Replacements in a minibinder against a DUF192 domain-containing protein

A helical leucine of the target, a DUF192 domain-containing protein from a Geminicoccaceae bacterium, was the residue on which the most side chains of the 63-residue starting minibinder converged. All structures and binding outcomes below are computed predictions, with no affinity measurements behind them.

Target: MLILALGLAGGPPAPAPLARESFSTSELWIGTSSTRHRFVVEMADTPARRSQGLMFRESMPIDRGMLFDFGRIQDVAMWMRNTLIPLDMLFINADGTIHHIIVAAEPQTDTTRSSNGKVAAVLELNGHVSELLGISVGDTVYHAMFGNELVHPPGAAAGN

Starting design: QRYVEIEIEAERESLLKALDELKKRMEELRDSSGINLRIKKAKLERNDNGKYTLKIKIRVYRP

Backbone model:
């Protein structure tokens, strides 16, 4: 993702990339062989949102993440520029299956991390969450973008 | 420090194993990465599909 560095008129701090995008959220589930795990993810579904990503976030809850929708199947490369927390990167096929996982990518590194093949999406979770929850390559991400969304009864607090 | 809630959906008979595996992975993360997580509360709910959701409130401690 490209980093936009914008100058602010009249501002005394040196310009930093503005974290200006707002993100819609959606629910997704990740299923392992015996369990399913719920996340609420922000959607990076435009070029500007994908470029901003999780830059400058100082923390993220372990049940949150960001789903990068690239709009087509392609090889992708991700980086950790201006990213302050370690992230798991889950590279996801068009059918929602996990193609490749990079665990705990090092913060503030410009090294690109490849999808290792063509993918439809990347899901970024807090670093080590895939290990914590036993999420592995071949497991399935359930989300509307993959056409496989789960139907769950809403919990009383979450549904209403 | 914030508490976060995670959800594990499983069959009733599998819930204790799933919780034990979560605790094991929490210990492995402490040993490998210094990340300290503690379970503060667990709440069990029955789903319409005959499975159960275990809602777990976790505290994250930083080194």

That leucine, L132, met the binder's helix and second strand. The binder's first strand ran alongside target R36 to R38 and reached the loop carrying P61 and I62. Each round was compared with the parent, the best design up to that point.

Round 1. L37I replaced a leucine in the binder's second strand that packed against target L132. The variant showed greatly reduced predicted binding and was dropped. No reliable pose emerged. Isoleucine has the same volume as leucine but branches nearer the backbone, so it may have lacked the reach or shape to meet L132.

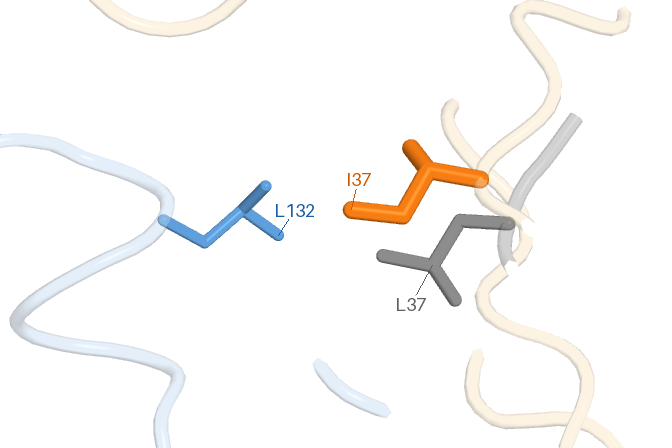
L37I overlaid on the parent's pose beside target L132, with the old side chain gray, the new one orange and target residues blue. In every panel, a dashed line is a polar contact in that particular model; only those that persist from model to model count as bonds in the text.

Round 2. A18I enlarged a helix residue that only grazed target T35. When it was introduced, the modelled complex was far weaker, and the parent was retained. The binder could not be placed with confidence; a branched side chain may have crowded the space between the helix and T35.

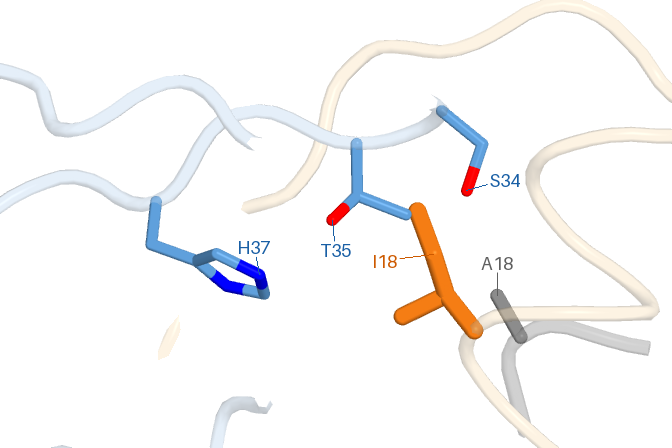
A18I overlaid on the parent's pose, with target S34, T35 and H37.

Round 3. V4A shortened a first-strand residue that lay against target P61 and I62. The predicted binding outlook was positive, and the variant became the parent. Alanine kept both contacts, so the contacts alone did not explain the gain. A smaller side chain may have let the strand settle more easily against this loop.

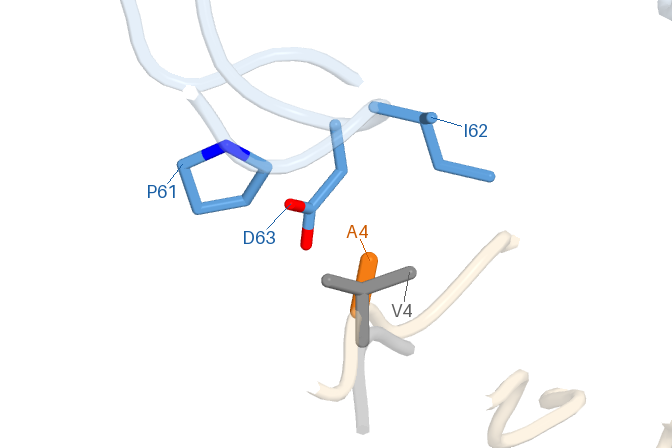
V4A with target P61, I62 and D63.

Round 4. T53L altered a third-strand residue with no persistent target contact. It rendered the binder far less potent in the prediction and was not kept. No dependable pose was obtained, and there was no direct contact whose loss could explain this. Threonine favors strands, so an effect on the binder's own sheet was possible.

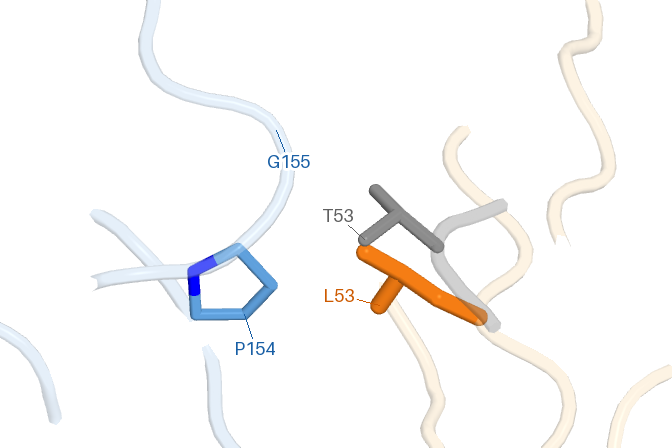
T53L overlaid on the parent's pose, with target P154 and G155.

Round 5. S33H changed a serine at the end of the binder's helix that lightly touched target H128. Upon this replacement, the complex was predicted to form much less readily, and the parent stood. The binding arrangement became uncertain. An imidazole ring may have been too bulky beside H128, or may have disturbed the end of the helix.

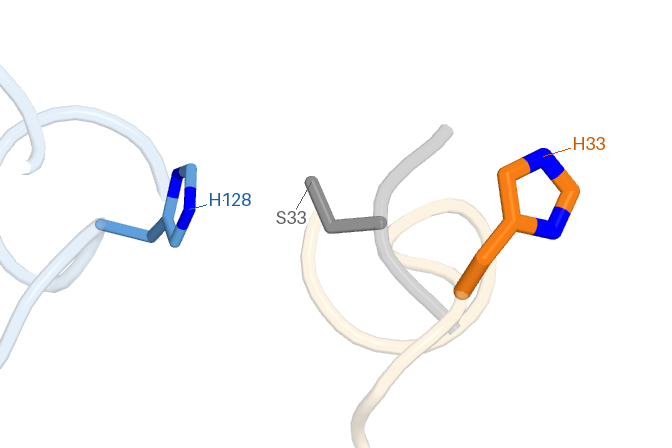
S33H overlaid on the parent's pose, with target H128.

Round 6. I35P replaced a loop residue that packed on target H128. Applied to the parent, it yielded a much looser binder in the model and was discarded. No convincing pose was found. Proline restricts the backbone and projects less far than isoleucine, so it probably reshaped the loop or withdrew its cover from the histidine ring.

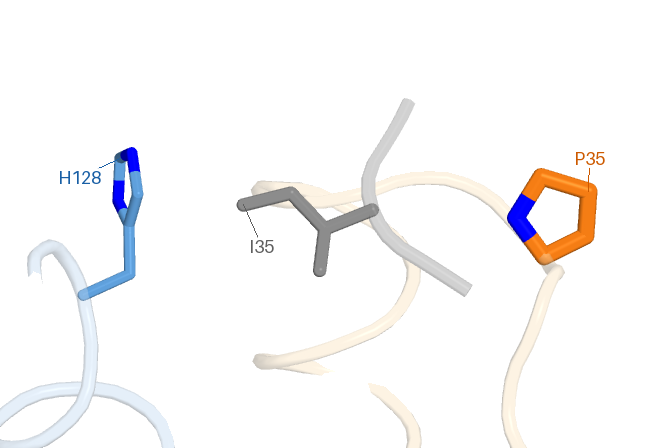
I35P overlaid on the parent's pose, with target H128.

Round 7. E9D/A10V changed adjacent first-strand residues. E9 formed both a backbone hydrogen bond and a salt bridge with target R36, while A10 brushed S34 and T35. The variant showed sharply reduced predicted binding and was set aside. Its pose was unresolved. Aspartate may have been too short for the salt bridge, or valine too wide for the adjoining loop; the two effects were not separated.

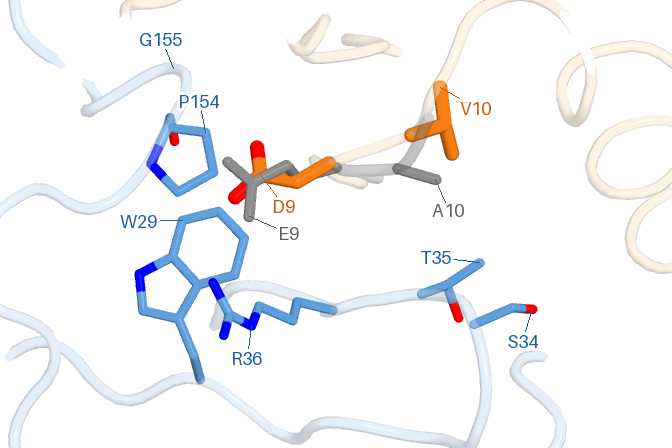
E9D/A10V overlaid on the parent's pose, with target residues including S34, T35 and R36.

Round 8. A10F altered the same alanine alone, at its light contact with target S34 and T35. With phenylalanine introduced, the computed complex was much weaker, and the parent was unchanged. Again no trustworthy pose resulted. Both variants that enlarged position 10 had fared poorly, suggesting little room there, although only this one isolated the position.

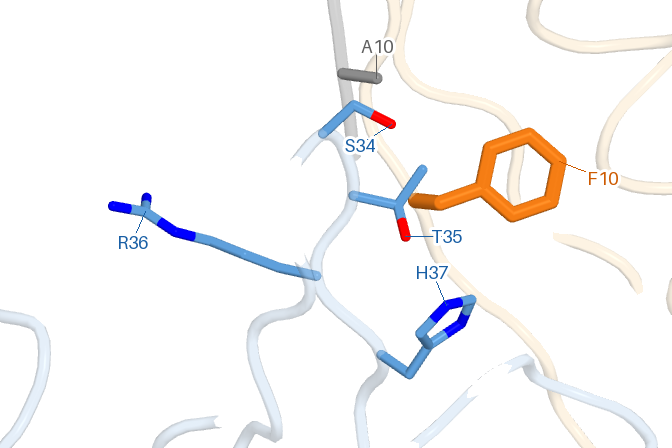
A10F overlaid on the parent's pose, with target S34, T35, R36 and H37.

Round 9. I35L revisited the loop isoleucine resting on target H128. The predicted binding outlook was about neutral, so isoleucine was retained. Leucine packed against the same histidine. Taken with the proline result, this suggested that the position accepted either branching pattern, provided it kept a nonpolar side chain of this size and an unconstrained backbone.

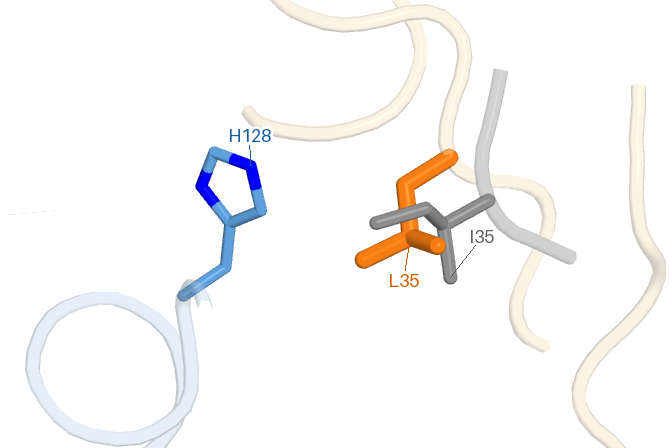
I35L with target H128.

Round 10. I58W enlarged a third-strand residue in marginal contact with target I62. It made the binder far less potent by prediction and was not carried forward. No pose could be assigned with confidence. The large indole may have crowded I62 or disrupted the binder's own packing.

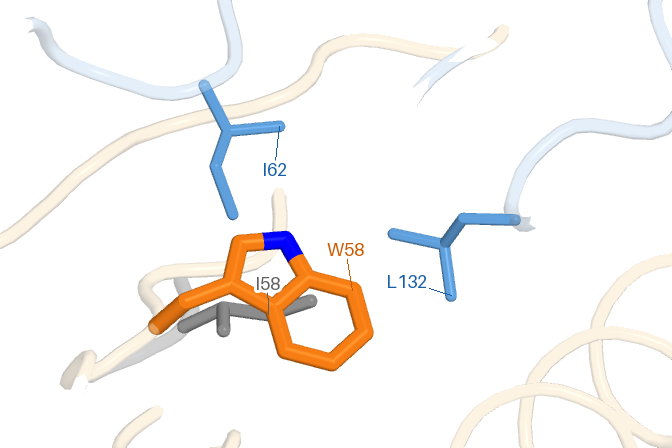
I58W overlaid on the parent's pose, with target I62 and L132.

Round 11. L37F/K51L combined replacements in the second and third strands. L37 packed on target L132, and K51 held its positive charge near the positive target R36. Upon these changes, the complex was predicted to form much more readily, and the variant became the parent. F37 still packed on L132, L51 only skimmed R36, and binder R62 gained a hydrogen bond to target N126. Phenylalanine may have covered L132 more fully than either leucine or isoleucine, while removing the lysine probably relieved repulsion. Neither replacement was tested alone, so neither could be given the credit.

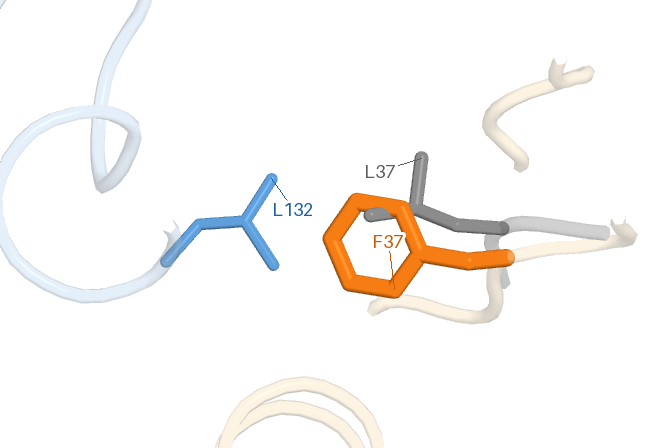
L37F with target L132.

Round 12. R25F/L29F placed aromatic rings on successive turns of the helix, where R25 had packed on target L132 and L29 on both H128 and L132. The pair yielded a far looser predicted binder and was dropped. The model gave no reliable pose. With F37 already present, two more rigid rings may have overfilled the space around L132, though either replacement could have been responsible.

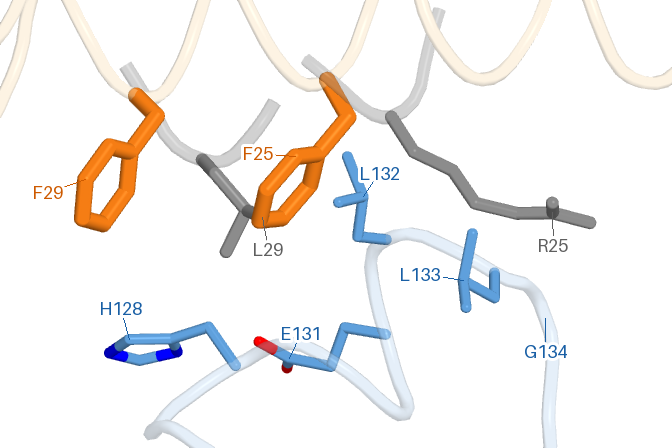
R25F/L29F with target H128 and E131 to G134.

Round 13. I6L changed a first-strand residue that packed on target I62 and L133. The variant showed improved predicted binding and was adopted as the parent. L6 kept I62 but no longer packed on L133. Elsewhere, binder A4 gained contact with target D63, and binder I58 lost contact with I62. The gain may therefore have come from a better seating of the strand along the target loop, rather than from more extensive packing.

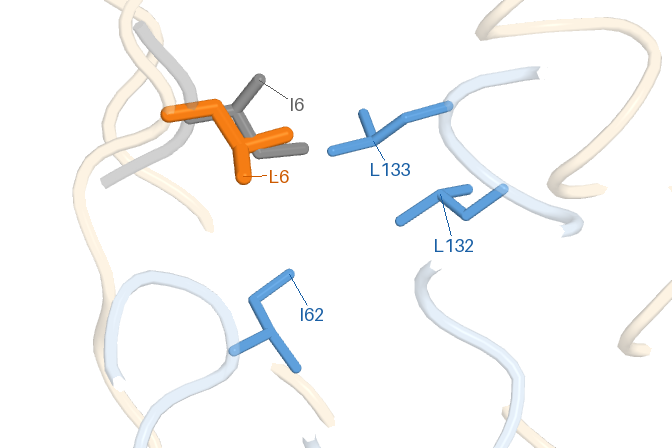
I6L with target I62, L132 and L133.

Round 14. S33H was tried again on the updated parent, where the serine still just touched target H128. When histidine was introduced, the predicted complex was again far weaker, and serine stayed. The pose was once more uncertain. The same result in two backgrounds suggested a local intolerance of histidine that the intervening replacements had not relieved.

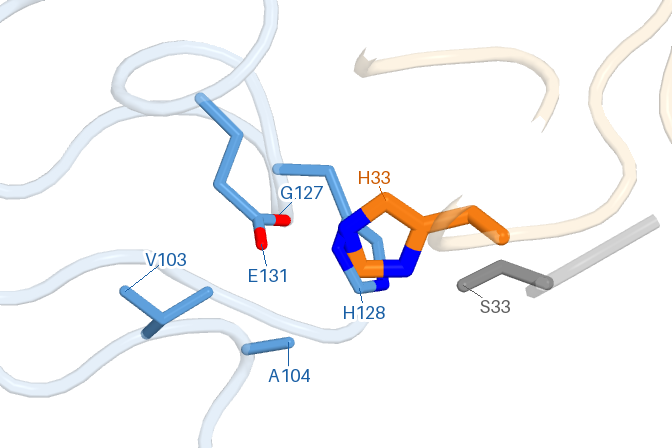
S33H overlaid on the parent's pose, with target residues including G127, H128 and E131.

Round 15. R2V replaced an arginine near the binder's N terminus that had no lasting target contact. The predicted outlook for binding was roughly neutral, and the parent was kept. V2 packed against target P61, but binder A4 lost its contact with D63. The new nonpolar contact may simply have offset the lost one.

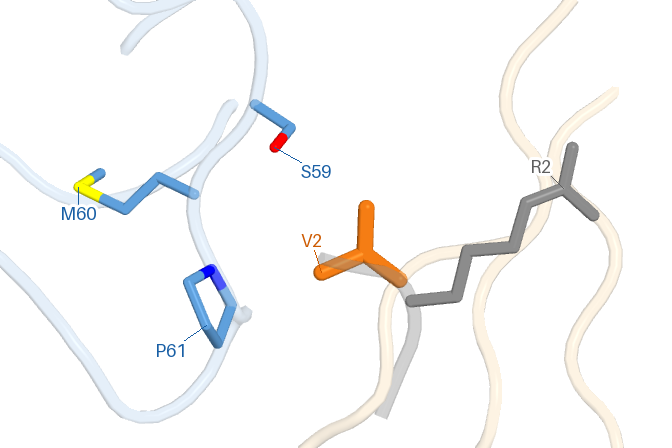
R2V with target S59, M60 and P61.

Round 16. E7Y/L22W changed the first strand and the helix together. E7 packed on target W29 and R38 and formed both a backbone hydrogen bond and a salt bridge with R38; L22 packed on L132. The pair rendered the binder less potent in the prediction and was not adopted. Y7 preserved the backbone bond and packing with R38 but lost the salt bridge and W29. W22 left L132 for H37 and L133. Binder S14 now met target S34, and binder R2 met P61 while approaching the like-charged target R64. The new contacts apparently did not compensate for the losses and possible repulsion, but the cost could not be assigned to either replacement.

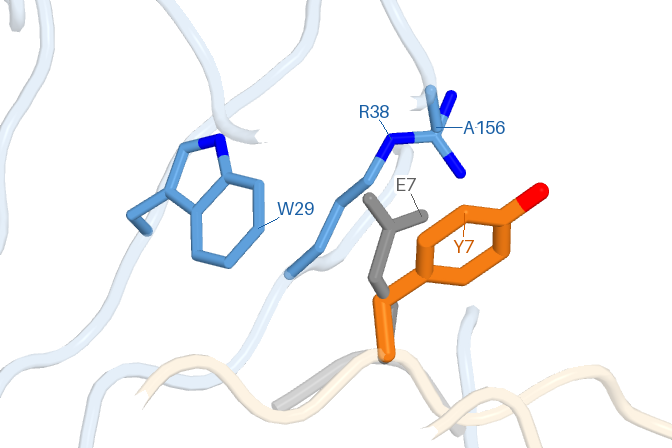
E7Y with target W29, R38 and A156.

Round 17. R62H replaced an arginine in the binder's C-terminal loop that hydrogen-bonded to target N126 and the backbone of G127. Upon this change, the complex was predicted to form about as readily, and arginine was retained. H62 lost both bonds and only grazed N126. These bonds probably contributed little, as is common for polar contacts that compete with water, and so were unlikely to explain the gain in round 11.

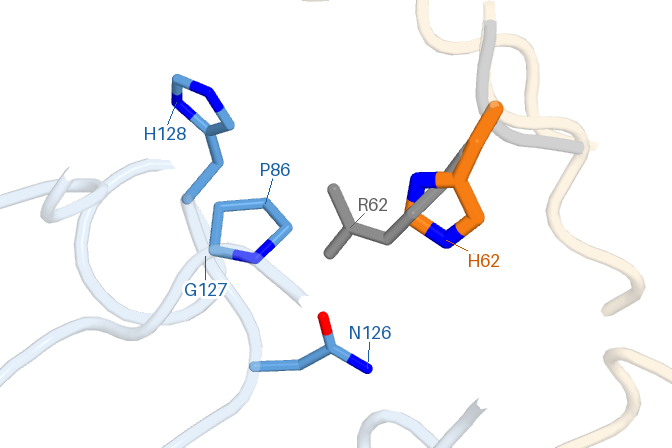
R62H with target P86, N126, G127 and H128.

The best design overall was the parent established in round 13, carrying V4A/I6L/L37F/K51L. Its predicted binding was far better than that of the starting design, and its interface was modelled with confidence.

Final design: QRYAELEIEAERESLLKALDELKKRMEELRDSSGINFRIKKAKLERNDNGLYTLKIKIRVYRP

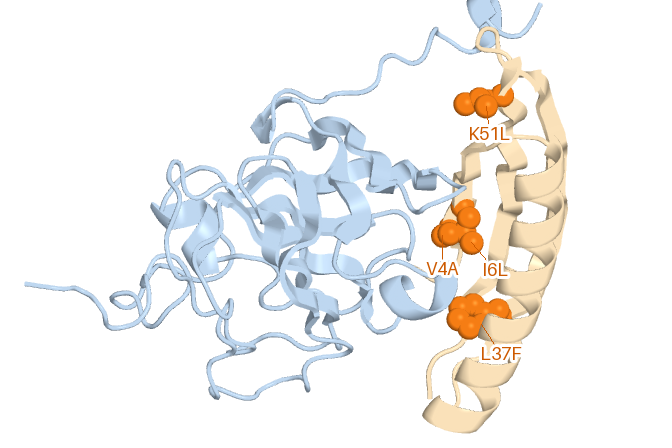
The whole final complex, with the target pale blue, the binder pale orange and the side chains that differ from the start as orange spheres.

The predictions favored a binder that paired a strand with the target and fitted side chains closely around L132. On the strand, glutamates at binder positions 7 and 9 combined backbone hydrogen bonds with salt bridges to target R38 and R36, while I8 packed between them on T35 and H37. This positive surface appeared to suit long acidic side chains and a neutral residue at position 51, although those positions were changed only in pairs. Against the target's P61 to D63 loop, alanine was preferred at position 4 and leucine at position 6.

Target L132 was best served by binder L22, R25, L29 and F37, the last introduced together with L51. Target H128 took L29 and either isoleucine or leucine at position 35. Positions 2 and 62 tolerated the replacements tried. The predictions disfavored isoleucine at 37, proline at 35, leucine at 53 and the aromatic pairs at 25/29 and 7/22. They also disfavored the larger side chains tried at 10, 18, 33 and 58, where a light contact with the target had not meant room to grow.